Designing a minibinder against nicotinamide-nucleotide amidase

The target was nicotinamide-nucleotide amidase from Actinomycetes, possibly a single domain of it.

Target sequence: MSAVYRGGVVVYATDLKAELAGVPEDLLAAVGPVHPDTAAALATGVRMRLGADYGLATTGVAGPDPQAGVSAGTVYVAAAGARSVQVRKLQLNGDRETIRRASVQAVLELGAALVAEELD

Starting binder sequence: SNRFRLVFMILEALFMAMLERGQTEPAIGITPEQMEAIEEFFEEVLEEYPDDDEKIIEIITEFIKEVFPLISDAVIVDGVKKFVKDYREEQ

Predicted starting complex, target first:
Amino acid sequence: MSAVYRGGVVVYATDLKAELAGVPEDLLAAVGPVHPDTAAALATGVRMRLGADYGLATTGVAGPDPQAGVSAGTVYVAAAGARSVQVRKLQLNGDRETIRRASVQAVLELGAALVAEELD
Amino acid sequence: SNRFRLVFMILEALFMAMLERGQTEPAIGITPEQMEAIEEFFEEVLEEYPDDDEKIIEIITEFIKEVFPLISDAVIVDGVKKFVKDYREEQ
């Protein structure tokens, strides 16, 4: 392994999102977990509080039932870098597995685009 | 471009594994140094063991535990298995 590998990066369990990622409690109380500002705060929190350079996060309703007034298939993906935080809203169709797969593909597309843009 | 293709494949697999295990807001942070290390190491392992998926899974799992020490072992094992399956399907 090279010395470059020793940088620390962590992944949070979902039940720790508000406290460890630094999502403001006032924000979560105002808009809930499935919201573009919440997704942005998750991605930024992973980046800033854990010493990473890029943070990637998803939040959404995979279904089949709505959650807190948000319909199944509503997903926000966010990518945070040194100069920007980017959020994308998705409205997805399909069963839970299809929605999850599409959500993950979207956050990685957003992340890859951000990384390419910032490394230029 | 294909820069960091293997990195984004393992990140995809890890996100999916977290979701499948009931995590509702998965998030991953990463550095360019980690991205380079993952890409280079995965290429070496895949080339060294072209037909031995069990060996690839074993070696990569231990490596990813070091890169992401806060991801549970169960998520890492599931994610690495998915990564190897996805890699084979794209070959």
């Amino acid at each position: 392994m090279s010395a470059v590998y020793r940088g620390g990066v962590v992944v949070y369990a979902t039940d720790l999102k508000a406290e460890l990622a630094g999502v403001p409690e006032d924000l979560l109380a105002a808009v809930g977990p499935v919201h573009p500002d919440t997704a942005a705060a998750l991605a930024t929190g992973v980046r800033m509080r854990l010493g990473a350079d890029y943070g990637l996060a998803t939040t959404g309703v995979a279904g089949p039932d709505p959650q807190a007034g948000v319909s199944a298939g509503t997903v926000y993906v966010a990518a945070a870098g040194a100069r920007s935080v980017q959020v994308r809203k998705l409205q997805l169709n399909g069963d839970r597995e299809t929605i999850r797969r599409a959500s993950v593909q979207a956050v990685l597309e957003l992340g890859a685009a951000l990384v390419a843009e910032e490394l230029d | 471009s294909n820069r960091f293709r293997l990195v984004f494949m393992i990140l995809e697999a890890l996100f999916m594994a977290m979701l499948e295990r009931g995590q509702t807001e998965p998030a991953i942070g990463i550095t360019p140094e980690q991205m380079e290390a993952i890409e280079e190491f995965f290429e070496e392992v895949l080339e060294e063991y072209p037909d031995d998926d069990e060996k690839i899974i074993e070696i990569i799992t231990e490596f990813i535990k070091e890169v992401f020490p806060l991801i549970s072992d169960a998520v890492i094992v599931d994610g690495v298995k998915k990564f190897v399956k996805d890699y084979r399907e794209e070959q």

Every structure and binding effect described here was computed, not measured.

The first candidate carried Glu25Asn and Ile71Val, both in binder loops. Glu25 had lain against the target's Leu42 and Thr59 and formed a salt bridge with its Lys17, while Ile71 had no steady contact. With these edits, predicted affinity held steady. The binder shifted, and Asn25 kept Leu42 and hydrogen-bonded to Thr59, perhaps offsetting the lost salt bridge. Val71 made no lasting contact. The starting design remained the current lead.

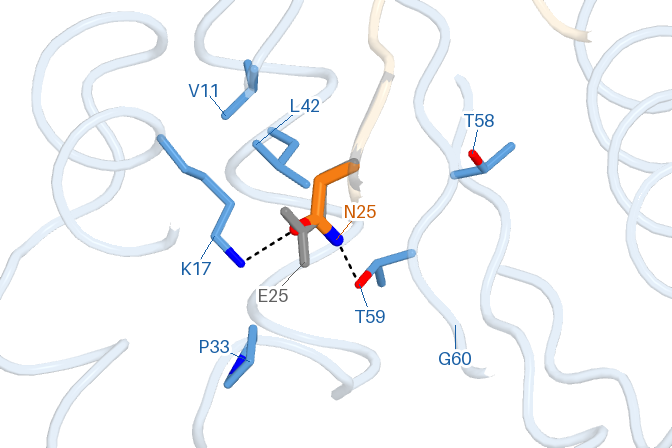
Glu25Asn near the target's Lys17, Leu42 and Thr59, with the old side chain gray, the new one orange and target residues blue. Throughout, dashed lines are the polar contacts of just the one model drawn; the discussion ignores those that don't recur across predictions.

Next came Met16Gln and Thr24Ile. Met16, in the binder's first helix, had packed against the target's Arg100, Arg101 and Val104, and the loop residue Thr24 had grazed its Thr14, Thr58 and Thr59. The complex was predicted to form far less readily, and the pair was dropped. No reliable pose emerged. A polar amide may be a poor substitute for methionine against valine and the aliphatic stems of arginines, though Thr24Ile could also have been responsible.

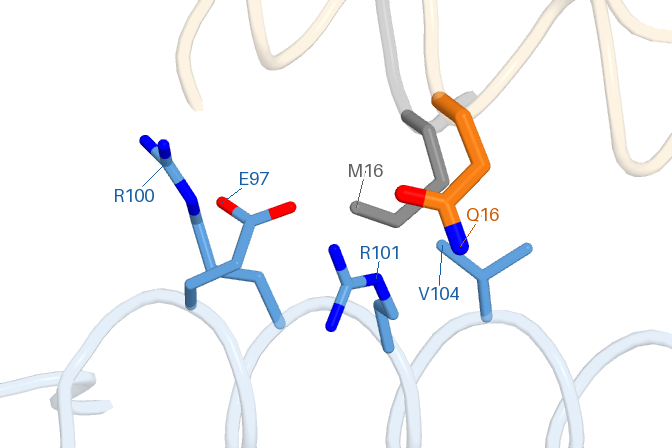
Met16Gln beside the target's Arg100, Arg101 and Val104.

Another candidate combined Phe8Tyr with Thr24Glu. Phe8, in the first helix, had rested on the target's Leu108, Gly111 and Ala112, while Thr24 made only its glancing contacts. The modelled complex appeared more stable, and this became the current lead. Tyr8 held on to Ala112, the binder's Leu11 picked up Leu108, and Glu24 formed a salt bridge with the target's Arg96, although some packing elsewhere was lost. The charge pair is a plausible reason, but the edits were not separated.

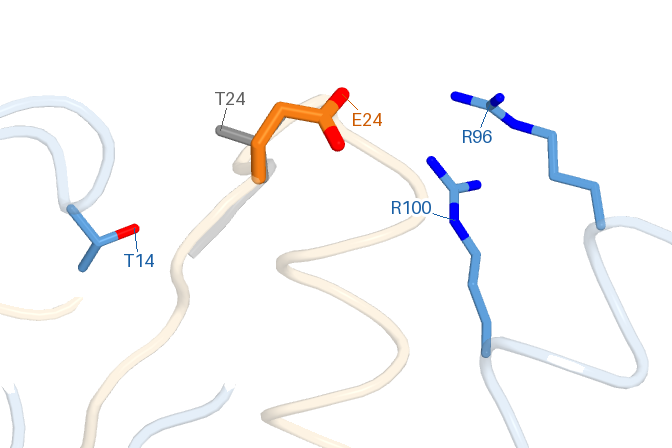
Thr24Glu with the target's Thr14, Arg96 and Arg100.

Gly29Asn was tried alone. Gly29 sat in the binder's strand, just brushing the target's Val46, Ala52, Tyr54 and Gly55. Much predicted affinity was lost, and the edit was discarded. Asn29 packed on Val46 and Ala52 and hydrogen-bonded to the Val46 backbone, while the binder's Thr31 lost the target's Asp53. I suspect there was too little room for a side chain, so the added contacts came at the cost of strain.

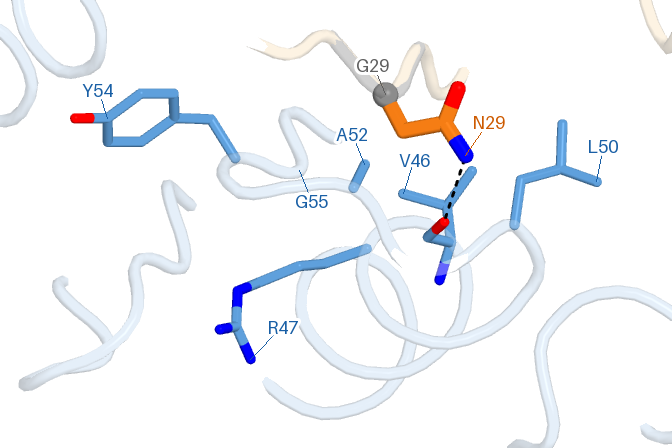
Gly29Asn among the target's Val46, Ala52, Tyr54 and Gly55.

Gln23Ile, Glu25Gln and Val75Ile came together. In the current lead, the loop residue Glu25 touched the target's Leu42 and Thr59, while neighboring Gln23 and the fourth helix's Val75 had no steady partners. This binder outperformed the current lead in predicted binding and replaced it. The pose moved, both isoleucines reached the target's Asp15, Gln25 kept the old packing, and the binder's Met35 regained the target's Tyr54. Extra buried surface may have helped, though no single edit can be credited. The Glu24 salt bridge disappeared, so it was apparently dispensable.

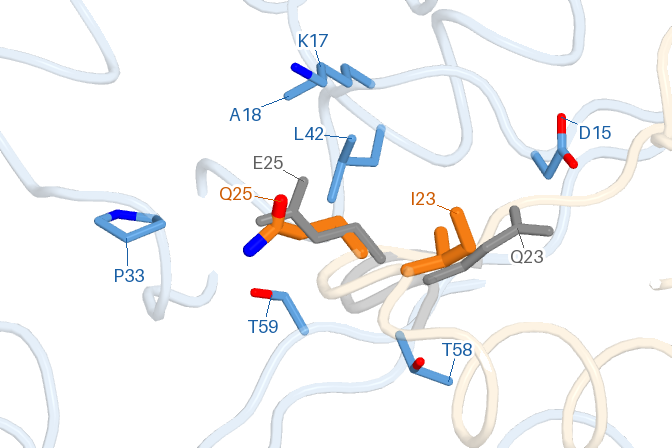
Glu25Gln and Gln23Ile near the target's Asp15, Leu42 and Thr59.

The next candidate carried Phe15Tyr, Ala27Pro and Glu33Trp. Phe15, in the first helix, had nestled among the target's Leu56, Val104, Val107 and Leu108. Ala27, in the strand, had touched its Val46 and Ala57, and Glu33, in the second helix, lay near its like-charged Asp53. Predicted affinity fell sharply, and the set was rejected. The binder could not be placed with confidence. A hydroxyl in a greasy pocket and a proline in a paired strand are both reasonable suspects.

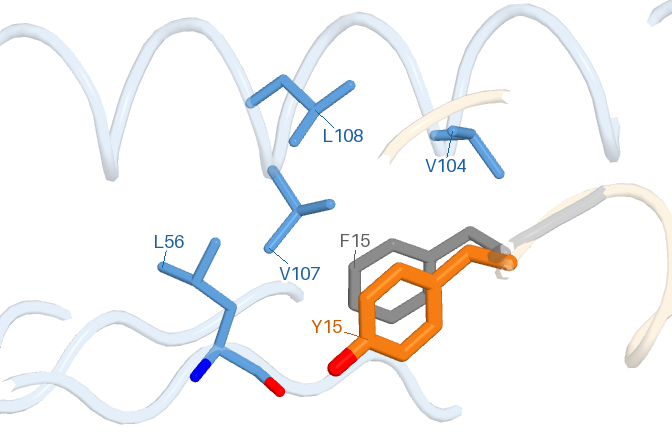
Phe15Tyr laid onto the earlier design's pose, with the target's Leu56, Val104, Val107 and Leu108.

Glu62Lys reversed a charge in the binder's third helix, at a residue without steady target contact. The complex was expected to form about as readily, and the current lead stood. Lys62 found no partner either, which probably explains the indifference.

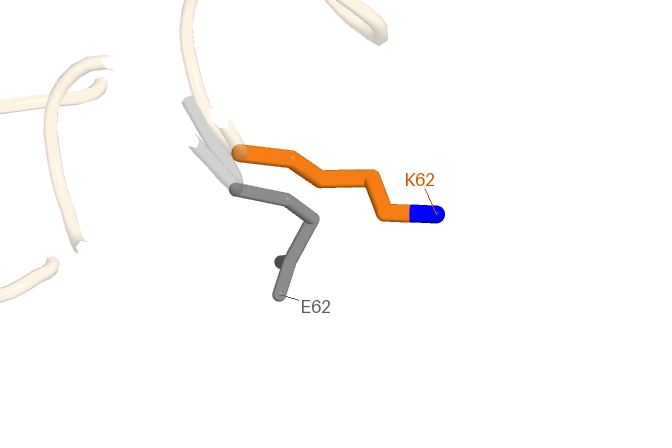
Glu62Lys, with no target residue close enough to draw.

Phe15Tyr was then paired with Glu20Gly. Phe15 occupied its hydrophobic pocket, and Glu20, in the same helix, sat near the target's like-charged Glu97. The modelled complex appeared far less stable, and neither edit was kept. Tyr15 hydrogen-bonded to the target's Leu56 backbone and retained Val104 and Val107, but no longer packed on Leu56 or Leu108. Gly20 merely skimmed the target's Arg100. The binder shifted, its Met16 leaving Arg100 and its Ile30 and Met35 losing their packing on the target's Tyr54. Accommodating the hydroxyl may have displaced it, and glycine may also have weakened the helix.

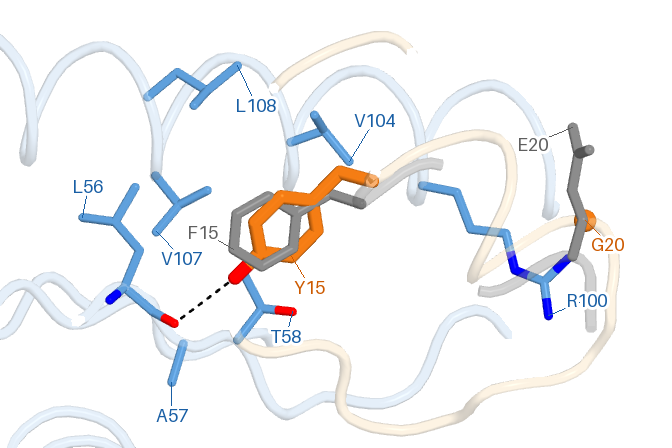
Phe15Tyr and Glu20Gly with the target's Leu56, Arg100, Val104, Val107 and Leu108.

Phe15Glu, Ala37Phe and Leu70Met followed. Phe15 was again in its pocket, Ala37 in the second helix had no steady contact, and the loop residue Leu70 leaned on the target's Tyr12 and Leu50. Predicted affinity suffered a large loss, and the candidate was set aside. It yielded no trustworthy pose. Burying a carboxylate among leucines and valines is costly, which makes Phe15Glu the likeliest cause, though not a proven one.

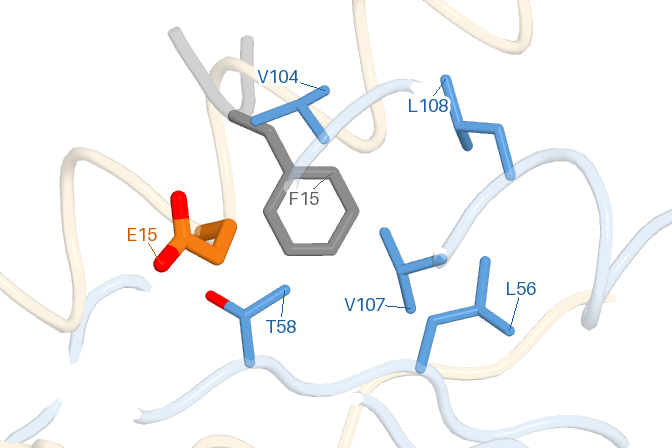
Phe15Glu placed on the earlier design's pose, among the target's Leu56, Val104, Val107 and Leu108.

Glu66Ala shortened a third-helix residue that only just reached the target's Tyr5. In predicted binding, this binder performed like the current lead, which was retained. Ala66 grazed Tyr5 too, suggesting that the carboxylate had contributed little.

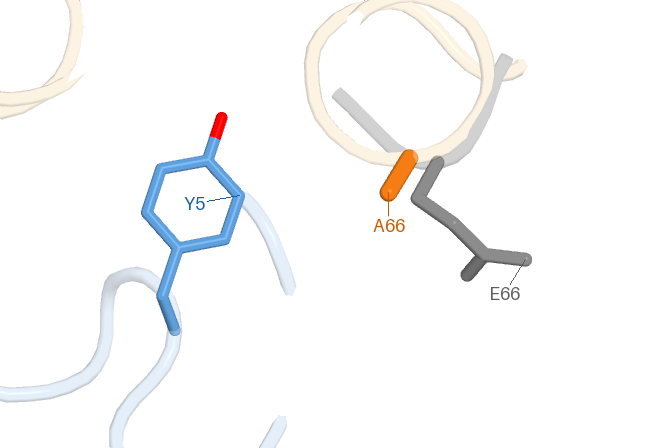
Glu66Ala beside the target's Tyr5.

Ala37Arg and Leu70Ile changed the uncommitted Ala37 and the leucine resting on the target's Tyr12 and Leu50. Predicted affinity stayed about level, and the edits were not adopted. Arg37 found no steady partner, while Ile70 moved to the target's Val9. In the shifted pose, the binder's Met18 and Gln25 reached the target's Val10 and Lys17 respectively, but packing on its Tyr54 was lost. These gains and losses may have cancelled.

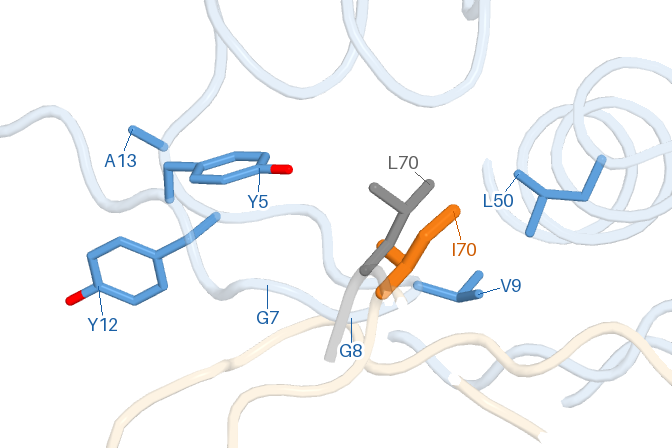
Leu70Ile near the target's Val9, Tyr12 and Leu50.

Tyr8Trp, Gly29Phe and Ile30Arg made up the next candidate. Tyr8 had touched the target's Ala112, and Gly29 lay close to its surface. Ile30, in the strand, had hydrogen-bonded backbone to backbone with its Asp53 and Tyr54 and packed on the latter. The complex was predicted to form much less readily, and the current lead stayed. No convincing pose was found. A phenyl ring would presumably crowd position 29 even more than asparagine had, though the other edits may have contributed.

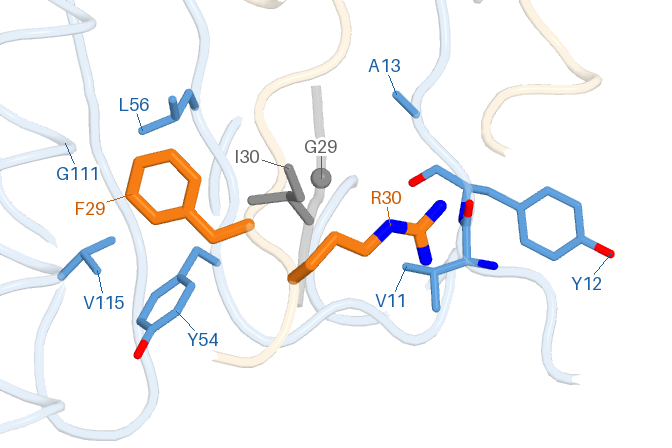
Gly29Phe and Ile30Arg overlaid on the earlier design's pose, near the target's Val11, Tyr54, Leu56 and Val115.

Ala37Gly and Glu62Asp altered helical residues with no steady hold on the target. The modelled complex appeared about as stable, and the pair was not carried forward. Neither new residue engaged the target, and the binder's Met35 slipped off the target's Tyr54 without evident cost. Both positions seemed peripheral.

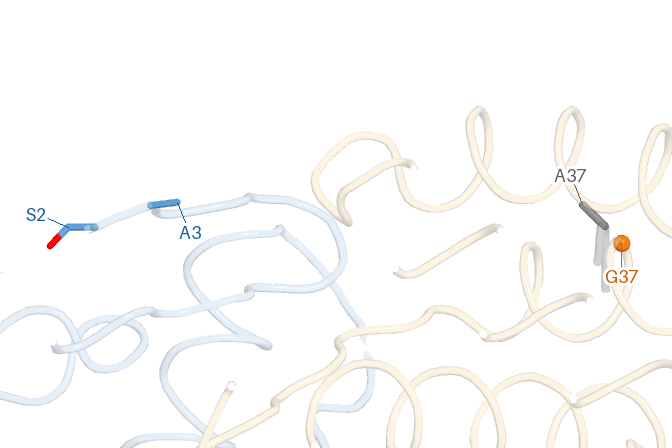
Ala37Gly near the target's Ser2 and Ala3.

Glu62Ile put a hydrophobic side chain at the same noncontacting third-helix position. Predicted affinity was essentially neither gained nor lost, leaving the current lead in place. Ile62 stayed clear of the target, as lysine and aspartate had. The binder's Glu20 moved away from the target's Glu97, with no apparent benefit.

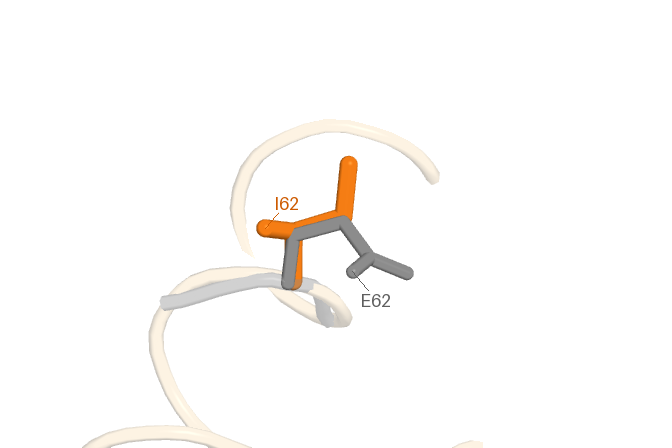
Glu62Ile, with no target residue near enough to show.

Gly29Ile came with Ala37Val and Phe63His. Gly29 lightly touched the target around Val46 and Ala52, while Ala37 and the third helix's Phe63 had no steady contacts. This binder fell far short of the current lead in predicted binding and was dropped. Its placement was too uncertain to read contacts from. Crowding at position 29 would fit all the replacements tried there, although histidine at 63 might also have disturbed the binder's fold.

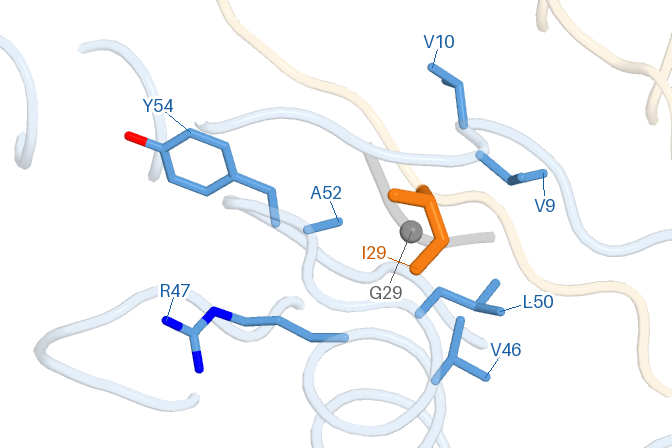
Gly29Ile among the target's Val46, Leu50, Ala52 and Tyr54.

Pro32Ser changed the start of the second helix, where proline had packed against the target's Asp53, Tyr54 and Leu119. Predicted affinity rose, and this became the current lead. Ser32 gave up that packing and made a backbone hydrogen bond to Asp53. The binder's Phe4 and Tyr8 regained the target's Val115 and Leu108 respectively, while its Thr31 lost Asp53. Proline has no amide hydrogen, so freeing that donor probably helped.

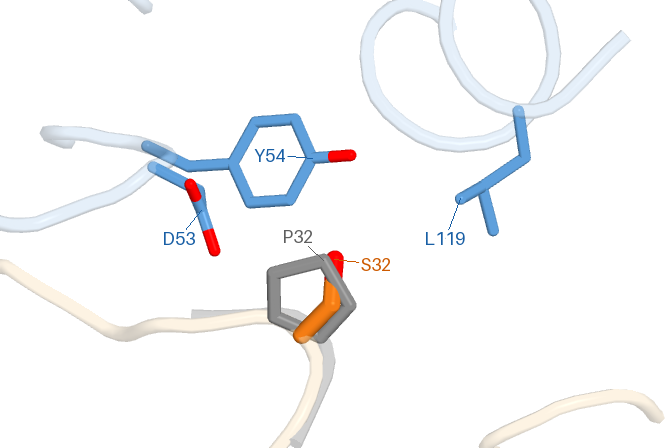
Pro32Ser with the target's Asp53, Tyr54 and Leu119.

That design was the best overall, carrying Phe8Tyr, Gln23Ile, Thr24Glu, Glu25Gln, Pro32Ser and Val75Ile. It was predicted to bind far better than the start, with a confidently modelled interface.

Final binder sequence: SNRFRLVYMILEALFMAMLERGIEQPAIGITSEQMEAIEEFFEEVLEEYPDDDEKIIEIITEFIKEVFPLISDAIIVDGVKKFVKDYREEQ

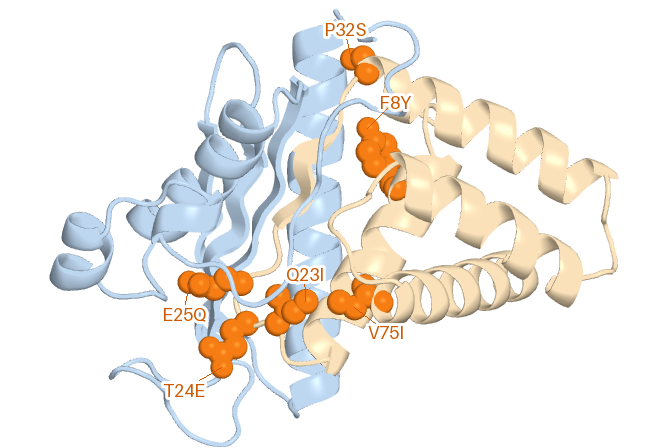
The final complex, with the target pale blue, the binder pale orange and side chains that differ from the start as orange spheres.

For this target, the predictions favor a binder that pairs a strand with the target's own and covers the adjacent helix with nonpolar surface. Binder residues 26, 28 and 30 supply backbone hydrogen bonds to the target's Thr58, Leu56, Tyr54 and Asp53. Along that stretch, the models favor a small Ala27, glycine at 29, a hydrophobic Ile30 and a free backbone amide at 32. In the preceding loop, Ile23 packs on the target's Thr14, and the neutral, polar Gln25 hydrogen-bonds to its Thr59 and Pro33 backbone.

Against the target's helix, the favored arrangement has Phe15 in the Leu56, Val104, Val107 and Leu108 pocket. Aromatic residues at binder positions 4 and 8, with Leu11, Met16, Leu19 and Met35, cover the surface from the target's Arg100 to Leu119. The predictions argue most clearly against a side chain at 29. They also disfavor polar replacements at 15 and 16 and proline at 27, though those were only tested alongside other edits. Changes at 62 and 66 offered no predicted gain, nor did any candidate altering 37.